The binder covered a patch of a bacterial GGDEF domain-containing protein made up of an exposed strand, the loop leading into it and the helices on either side. Binding effects here, like the structures, were predicted by computation, and nothing was measured experimentally.

Target sequence: MSFVRAGESPDVRLSSRGGAWIVDTVVFRPLVEMEIHKAQRLRYSVSLLCIATNGRAHEMHQDAAASLLAERITPLLRSTDALAHWERSTLALLLVDAEVMNLPSIVDRLTTRLEILRWSAGGACYPKTTAHPEELFHQAQDLMMQAEKDGGNRLYLPS

Starting binder, a 63-residue minibinder: MATLTTRVNGVEVRKRIRSIRRVRIAGEDFAAVQYDREVRGRVTFVNAIMTLESAEELRRALA

Folding the sequences together gives this model.
């Protein structure tokens, strides 16, 4: 293969690096505030995705599946991104330099690659959909809950 | 070098800690922890940020 990956070490114990950061919930809010402050100065977008998963993966491995799902997601994201477990069934994703129009493809990649059968998602974007960190999370969370009420397996975004 | 082994739903999870560093986020200090996670022979590199208290608990568990 003329591919870059063919030159990597064959040592399976030193596999490819993870991408995004898994953070405790108490870290997530300060991190969002810091990123928005930087985005204000440097003029880029910051998106938040809230994703609830209620599928078979959770039923089969409830406690472990939530923890393992986060670790399966991070390699599919960039090292500038972060995610936290929010409640047992919700993941919150902080996506640096991602605009609202990027969110559908990100959700599709995550749900398809990880074979998540039941999910509901809501998104928000600084500065396009709101300028305040608290509003960003609440907006995304409310839209996720609305997507769930409407039957799930969909992403809702602000108009 | 330090390795933490736990079980999740009967599956062994091994974490080999590469670093624990203090980081400052929005005026508050936290710990950035980087480790290799091995489950059923597959190794994944993980980046994590936790409270200083959680990182200290991790250090104690590795002693």
């Amino acid at each position: 293969m003329s591919f870059v990956r063919a030159g990597e070490s064959p040592d399976v114990r030193l596999s490819s690096r993870g991408g995004a950061w898994i953070v405790d919930t108490v870290v997530f809010r300060p991190l969002v505030e810091m990123e928005i402050h930087k985005a204000q100065r440097l003029r880029y977008s910051v998106s938040l995705l809230c994703i609830a998963t209620n599928g078979r993966a959770h039923e089969m491995h409830q406690d472990a599946a939530a923890s393992l799902l986060a670790e399966r997601i991070t390699p599919l994201l960039r090292s500038t991104d972060a995610l936290a477990h929010w409640e047992r069934s919700t993941l919150a994703l902080l996506l640096v330099d991602a605009e609202v129009m990027n969110l559908p493809s990100i959700v599709d990649r995550l749900t398809t690659r990880l074979e998540i059968l039941r999910w509901s998602a809501g998104g928000a974007c600084y500065p396009k959909t709101t300028a305040h960190p608290e509003e960003l999370f609440h907006q995304a969370q409310d839209l996720m809950m609305q997507a769930e009420k409407d039957g799930g397996n969909r992403l809702y975004l602000p108009s | 070098m330090a390795t933490l082994t736990t079980r999740v739903n009967g599956v062994e999870v091994r974490k080999r800690i590469r670093s624990i560093r203090r980081v400052r986020i929005a005026g508050e200090d936290f710990a950035a922890v980087q480790y290799d996670r091995e489950v059923r022979g597959r190794v994944t590199f993980v980046n994590a940020i936790m409270t200083l208290e959680s990182a200290e608990e991790l250090r104690r568990a590795l002693a």

In the starting model, the binder's fourth strand paired with the target backbone at Ile22 and Asp24. Binder side chains lay over the target's Trp21, Val23 and Val27, while others reached its Pro30, Leu31 and Met34 on one flank and its Ala64 and Glu71 on the other. A script chose the edits, all in the binder, and each variant was built from and compared with the best design so far.

Variant 1 changed isoleucine 25 to leucine and asparagine 47 to histidine, and predicted binding was weaker. Ile25 had rested against the target's Pro30, Leu31 and Met34. Asn47, in the pairing strand, had lain on target Trp21 and hydrogen-bonded to the Gly19 backbone. The variant could not be placed reliably, so neither the altered branching nor the new ring could be singled out. The starting design was kept.

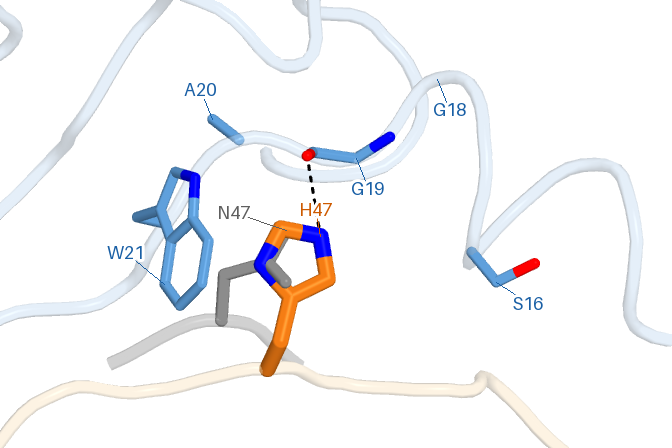
Asparagine 47 to histidine near target Gly19 and Trp21, with the old side chain gray, the new one orange and target residues blue. Here and below, any dashes link polar atoms that lie close in one sampled model; the discussion ignores those that don't recur across predictions.

Variant 2, with asparagine 9 to leucine and asparagine 47 to arginine, was predicted to bind better. Loop residue Asn9 had only grazed the target, whereas leucine settled against its His61, Ala65 and Leu68, a largely nonpolar helical surface. Arg47 kept the contacts of asparagine and reached farther, hydrogen-bonding to the backbone of target Ser79. Binder Thr51 also gained a backbone hydrogen bond to target Asp24. Either edit could have helped, and both were carried forward.

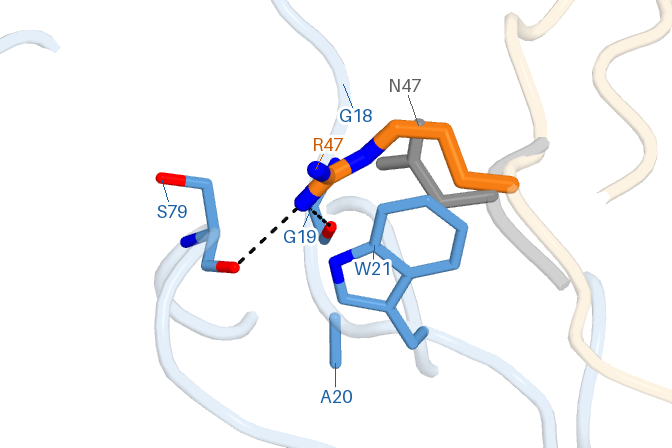
Asparagine 47 to arginine, with target Gly19, Trp21 and Ser79.

Variant 3 combined tyrosine 35 to aspartate with isoleucine 49 to valine. Predicted binding was much weaker, and the edits were dropped. No dependable complex emerged, but the old contacts suggested two liabilities. Tyr35 had hydrogen-bonded to target Glu71, which aspartate might repel. Ile49, in the pairing strand, had covered the target's Trp21, Val23 and Val27, a hydrophobic patch that the smaller valine might fill less well.

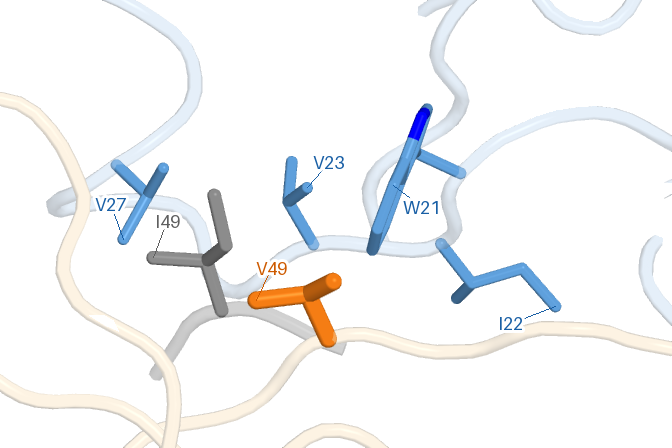
Isoleucine 49 to valine among target Trp21, Ile22, Val23 and Val27.

In variant 4, valine 46 to threonine and serine 54 to arginine made predicted binding stronger. Ser54, on the binder's helix, had scarcely reached target Asp24, but arginine lay against it and formed a salt bridge. Thr46 made looser contact with target Ile22 than valine had. The new charge pair was the more plausible source of the gain, although it was not tested alone. This became the best design so far.

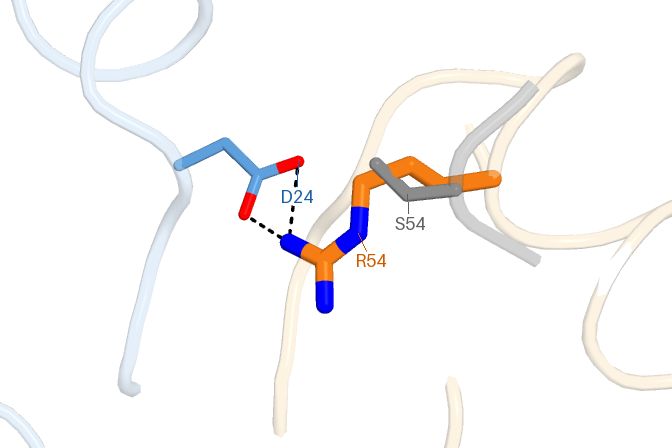
Serine 54 to arginine beside target Asp24.

Variant 5 changed phenylalanine 45 to glutamine and arginine 54 to glutamate, and was far inferior by the score. Phe45 had lain along the target's Ser15, Arg17 and Gly18, and Arg54 had paired with its Asp24. Losing a flat ring and placing an acid near another acid could each have hurt, but the pose was too uncertain to tell. Neither edit was kept.

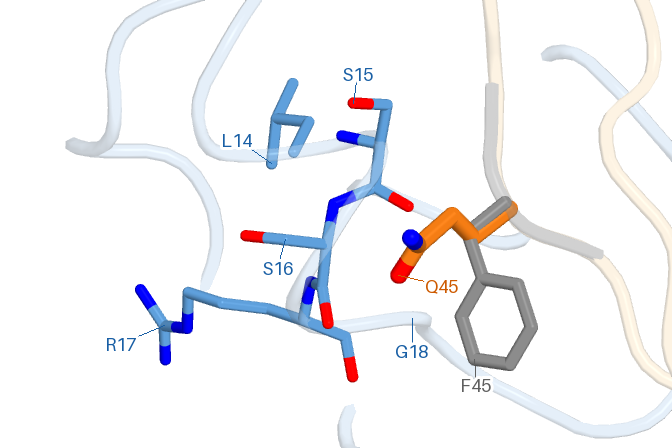
Phenylalanine 45 to glutamine near target Ser15, Arg17 and Gly18, with the variant laid onto the earlier pose.

With arginine 40 to lysine and valine 43 to serine, variant 6 left predicted binding about the same. Neither the loop position nor the strand position touched the target consistently before or after, which probably explained the tolerance. Binder Phe45 lost contact with target Gly18 at no evident cost. Variant 4 remained the best design so far.

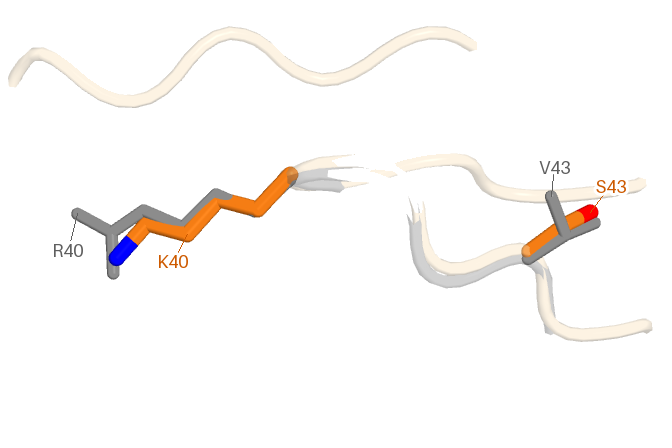
Arginine 40 to lysine and valine 43 to serine, with the old binder laid onto the new pose and no target residue close enough to draw.

Variant 7, phenylalanine 30 to serine with alanine 48 to serine, was predicted to bind about equally well. Serine largely gave up the contact that Phe30, on the third strand, had made with target Val27. Binder Ile25 now reached that valine and may have compensated. Position 48 only brushed the target's Trp21 and Ile22 in either form. The edits were not retained.

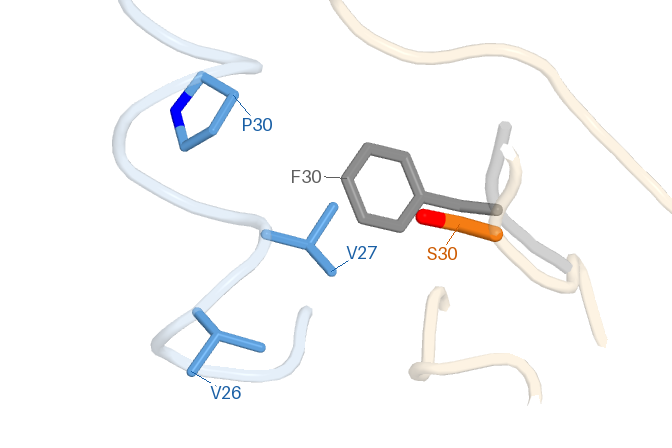
Phenylalanine 30 to serine near target Val26, Val27 and Pro30.

Variant 8 introduced glutamine 34 to glutamate and arginine 37 to serine, and was superior by the score. Both sat on the third strand, where position 34 had no stable target contact in either form. Arg37 had lain against target Glu71 in a salt bridge, which serine replaced with a hydrogen bond. A short polar group evidently sufficed there, but the contacts did not explain the improvement. Both edits went forward.

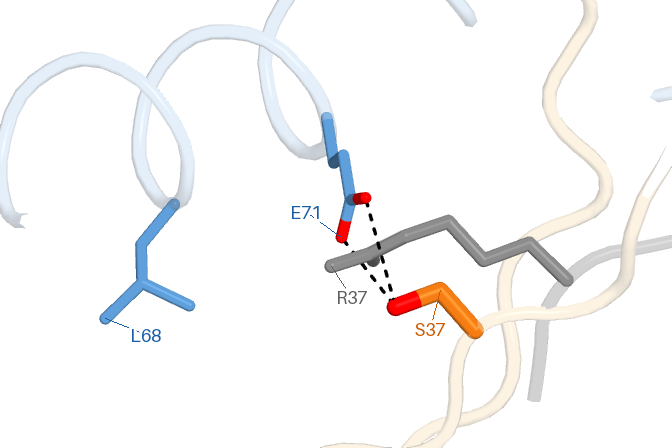
Arginine 37 to serine beside target Leu68 and Glu71.

Variant 9 changed alanine 2 to glycine and threonine 46 to valine, and its predicted binding was stronger. Position 2 stayed clear of the interface. Thr46 had by now settled against target Ile22, and the restored valine touched both Ile22 and Glu71. A methyl in place of a hydroxyl may have suited that nonpolar neighbor, though an indirect effect of glycine could not be excluded. This became the best design so far.

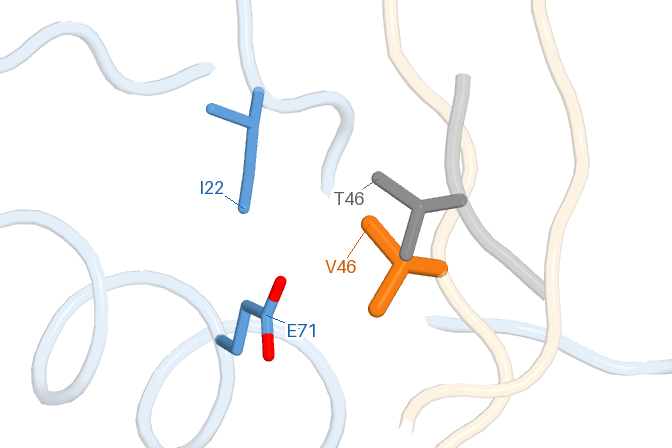
Threonine 46 to valine with target Ile22 and Glu71.

Variant 10 paired alanine 26 to leucine with arginine 54 to phenylalanine and was predicted to bind much worse. In its loop, Leu26 made firmer contact with target Pro30 than alanine had. Phe54, however, hardly met target Asp24, and the salt bridge was gone. A nonpolar ring seemed a poor partner for a carboxylate, though the bulkier leucine might have shared the blame. Both edits were discarded.

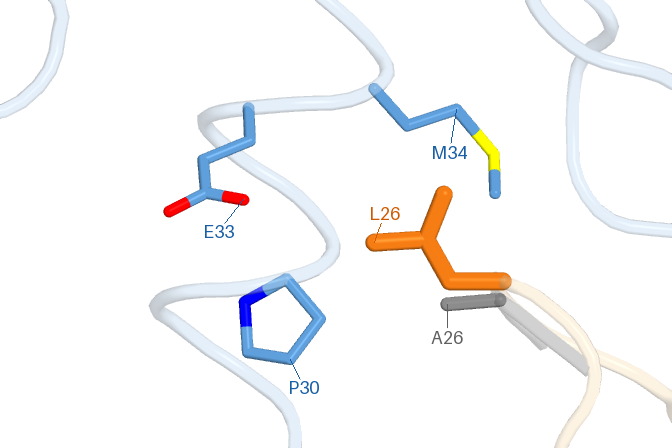
Alanine 26 to leucine near target Pro30, Glu33 and Met34.

For variant 11, phenylalanine 30 to arginine and tyrosine 35 to methionine, predicted binding was much weaker. Arg30 still touched target Val27 and added a salt bridge to Asp24, but Met35 could not replace tyrosine's hydrogen bond to target Glu71. Binder Val46 also slipped off target Ile22, while binder Thr51 and Arg54 lost contacts with Asp24. The new arginine may have competed for that aspartate. The variant was set aside.

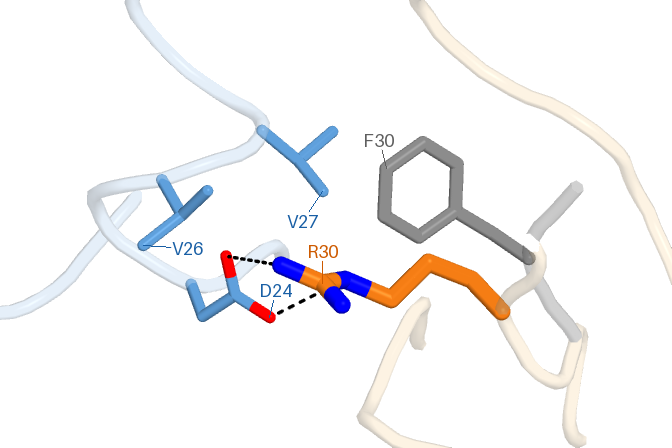
Phenylalanine 30 to arginine with target Asp24, Val26 and Val27.

Variant 12 changed isoleucine 25 to valine and arginine 42 to tyrosine, and was comparable by the score. Valine kept the contact with target Leu31 and added Val27, so a smaller branched residue apparently served on the second strand. Tyr42 removed a positive charge near target Arg72 but made no lasting contact, and the relief brought no net gain. Variant 9 stayed in place.

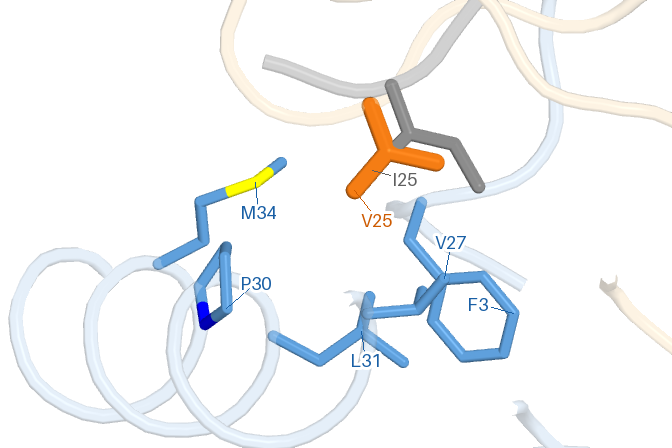
Isoleucine 25 to valine near target Val27, Pro30, Leu31 and Met34.

Variant 13, with lysine 15 to proline and arginine 18 to tyrosine, was predicted to bind far worse. Lys15 lost its salt bridge to target Glu71, and Tyr18 lost arginine's faint contact with target Ser16. Proline lacks a backbone NH and may also have distorted the second strand. The binder shifted, its Arg40 pairing with Glu71 while Val8 and Leu9 lost contacts on the target helix. The edits were dropped.

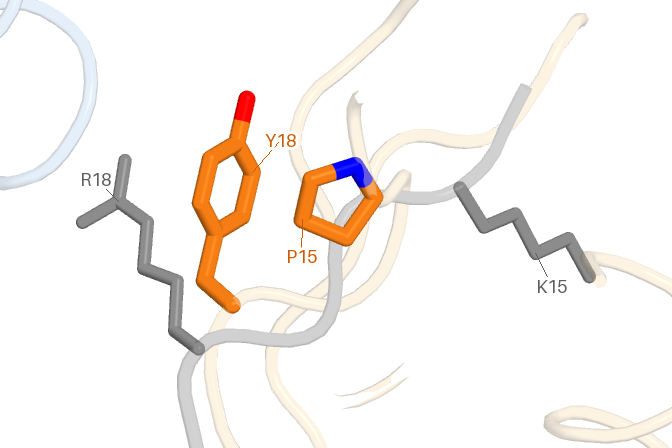
Lysine 15 to proline and arginine 18 to tyrosine, with the old binder laid onto the new pose and no target residue near enough to show.

Variant 14 combined leucine 9 to asparagine with arginine 47 to tyrosine, and was far inferior by the score. Leu9 had covered the target's His61, Ala64 and Ala65, and Arg47 had engaged its Gly19 and Trp21. No trustworthy pose was obtained, and the variant was not kept. As with histidine in variant 1, a rigid ring at 47 may have fitted poorly beside the target loop.

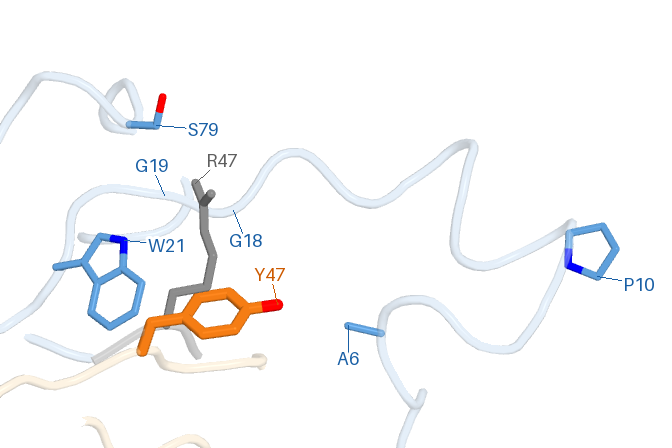
Arginine 47 to tyrosine near target Gly19, Trp21 and Ser79.

In variant 15, valine 8 to glutamate and leucine 9 to asparagine left predicted binding essentially unchanged. Glu8 gave up valine's contacts with target Ala64 and Leu68 and just grazed Ser67, while Asn9 retained only Ala64. This hydrophobic flank therefore seemed dispensable, and the tolerance of Asn9 pointed toward Tyr47 as the problem in variant 14. The best design so far was unchanged.

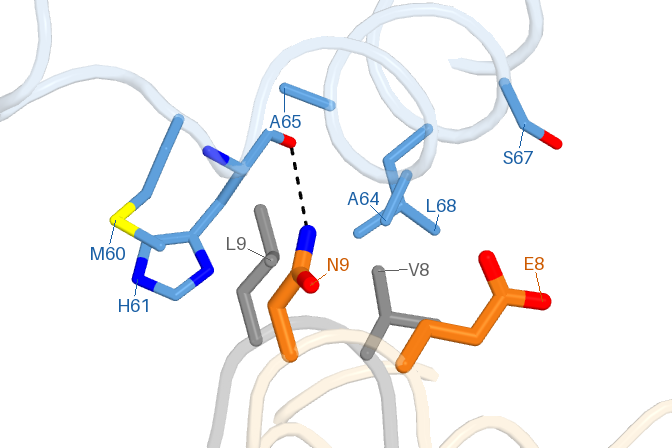
Valine 8 to glutamate and leucine 9 to asparagine along target His61, Ala64, Ser67 and Leu68.

Variant 16 changed arginine 18 to threonine and serine 37 to lysine, and was predicted to bind worse. Thr18 lost a marginal contact with target Ser16. Lys37 formed a salt bridge with target Glu71, but binder Tyr35 lost its hydrogen bond to that glutamate, and binder Val8 left target Ala64 and Leu68. Together with variant 8, this suggested that a long basic residue at 37 crowded the site. Neither edit went forward.

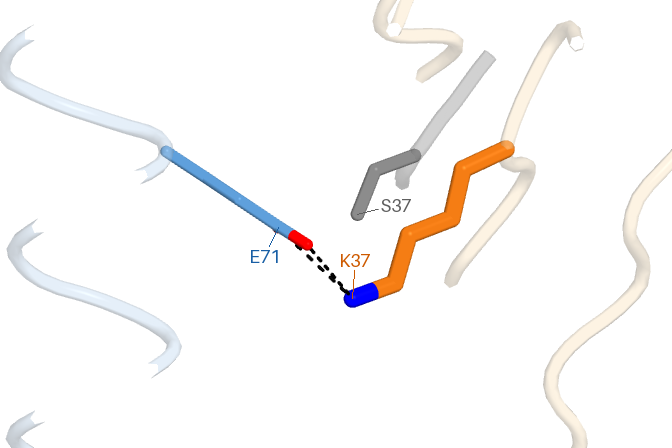
Serine 37 to lysine beside target Glu71.

With tyrosine 35 to valine and phenylalanine 45 to isoleucine, variant 17 had weaker predicted binding. Val35 could not hydrogen-bond to target Glu71, Ile45 lost the ring's contacts with target Ser16 and Gly18, and the pose moved. Branched aliphatic residues seemed to lack the reach of these aromatics, although the two losses could not be separated. The variant was discarded.

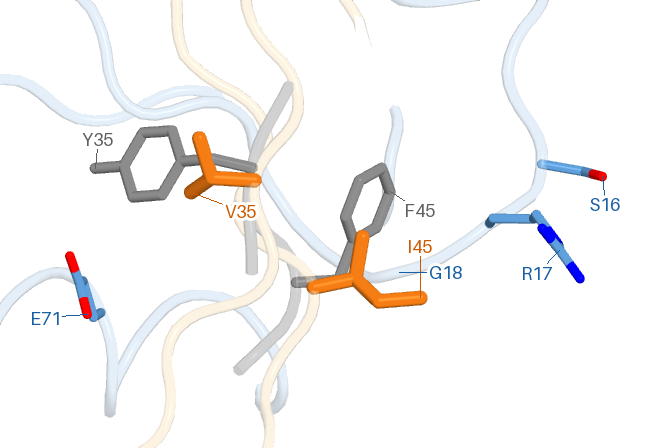
Tyrosine 35 to valine and phenylalanine 45 to isoleucine, with target Ser16, Arg17, Gly18 and Glu71.

Variant 18, valine 8 to glutamate with arginine 47 to asparagine, was about level by the score. Glu8 hydrogen-bonded to target Ser67 and still touched Leu68. Asn47 preserved the strand pairing and the contact with target Trp21, and bonded to the backbone of target Arg17 in place of Gly19. Donating a hydrogen bond to this loop may have mattered more than carrying a charge. The edits were not adopted.

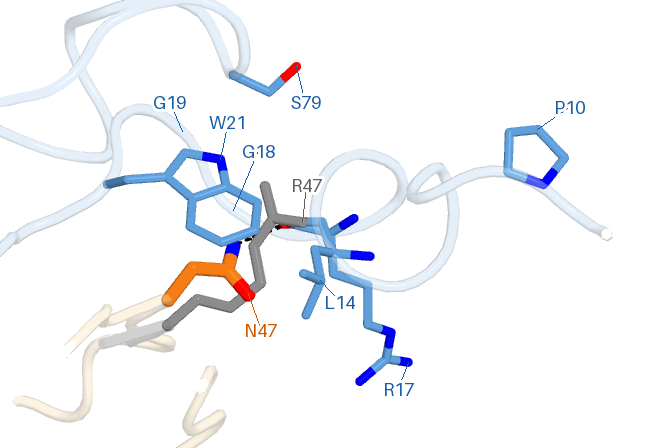
Arginine 47 to asparagine near target Arg17, Gly19 and Trp21.

Variant 19 changed valine 39 to isoleucine and arginine 47 to aspartate, and predicted binding was weaker. Position 39, on the third strand, remained peripheral, skimming target Leu68 and now Glu71. Asp47 kept the strand pairing and the contact with target Trp21 but lost the hydrogen bond to Gly19, and binder Phe45 left target Gly18. Unlike asparagine, charged aspartate cannot donate to a backbone carbonyl, a likely reason for the decline. These edits were dropped too.

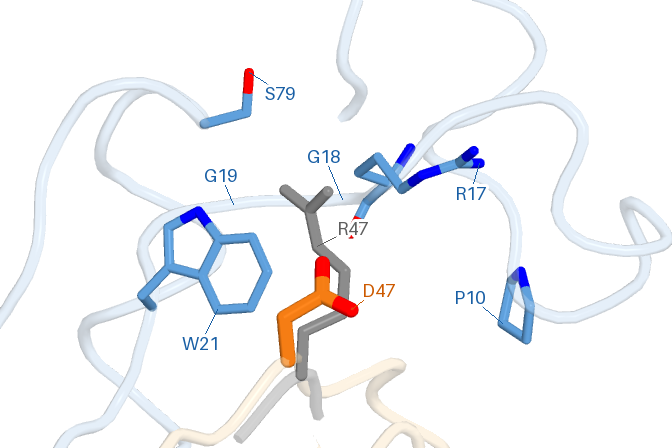
Arginine 47 to aspartate near target Arg17, Gly19 and Trp21.

The best design overall was variant 9, which had a confidently modelled interface and was predicted to bind far better than the start. It carried alanine 2 to glycine, asparagine 9 to leucine, glutamine 34 to glutamate, arginine 37 to serine, asparagine 47 to arginine and serine 54 to arginine.

Final binder: MGTLTTRVLGVEVRKRIRSIRRVRIAGEDFAAVEYDSEVRGRVTFVRAIMTLERAEELRRALA

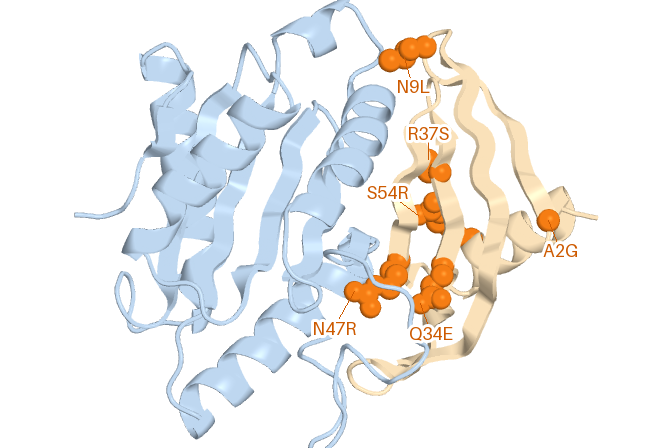
The whole final complex, with the target pale blue, the binder pale orange and side chains that differ from the start as orange spheres.

Because edits came in pairs, the preferences at single positions remained inferences. The predictions favored a binder strand paired with the target backbone at Ile22 and Asp24, with binder Ile49 covering the target's Trp21, Val23 and Val27, and Val46 against its Ile22. Along the target loop, they favored phenylalanine at binder position 45 and a nonaromatic hydrogen-bond donor, arginine or asparagine, at 47. Target Asp24 was best met by binder Arg54, and target Glu71 by binder Lys15, Tyr35 and a short serine at 37. Binder positions 8, 9 and 30 accepted some polar replacements, and 25 accepted valine.

The changes to avoid, judged by predicted binding, were rings or aspartate at binder position 47, an acid or phenylalanine at 54, proline at 15, a shortened Ile49, and loss of the aromatics at 35 and 45. Added salt bridges were no advantage when they came at the expense of the contacts already formed around the target's Asp24 and Glu71.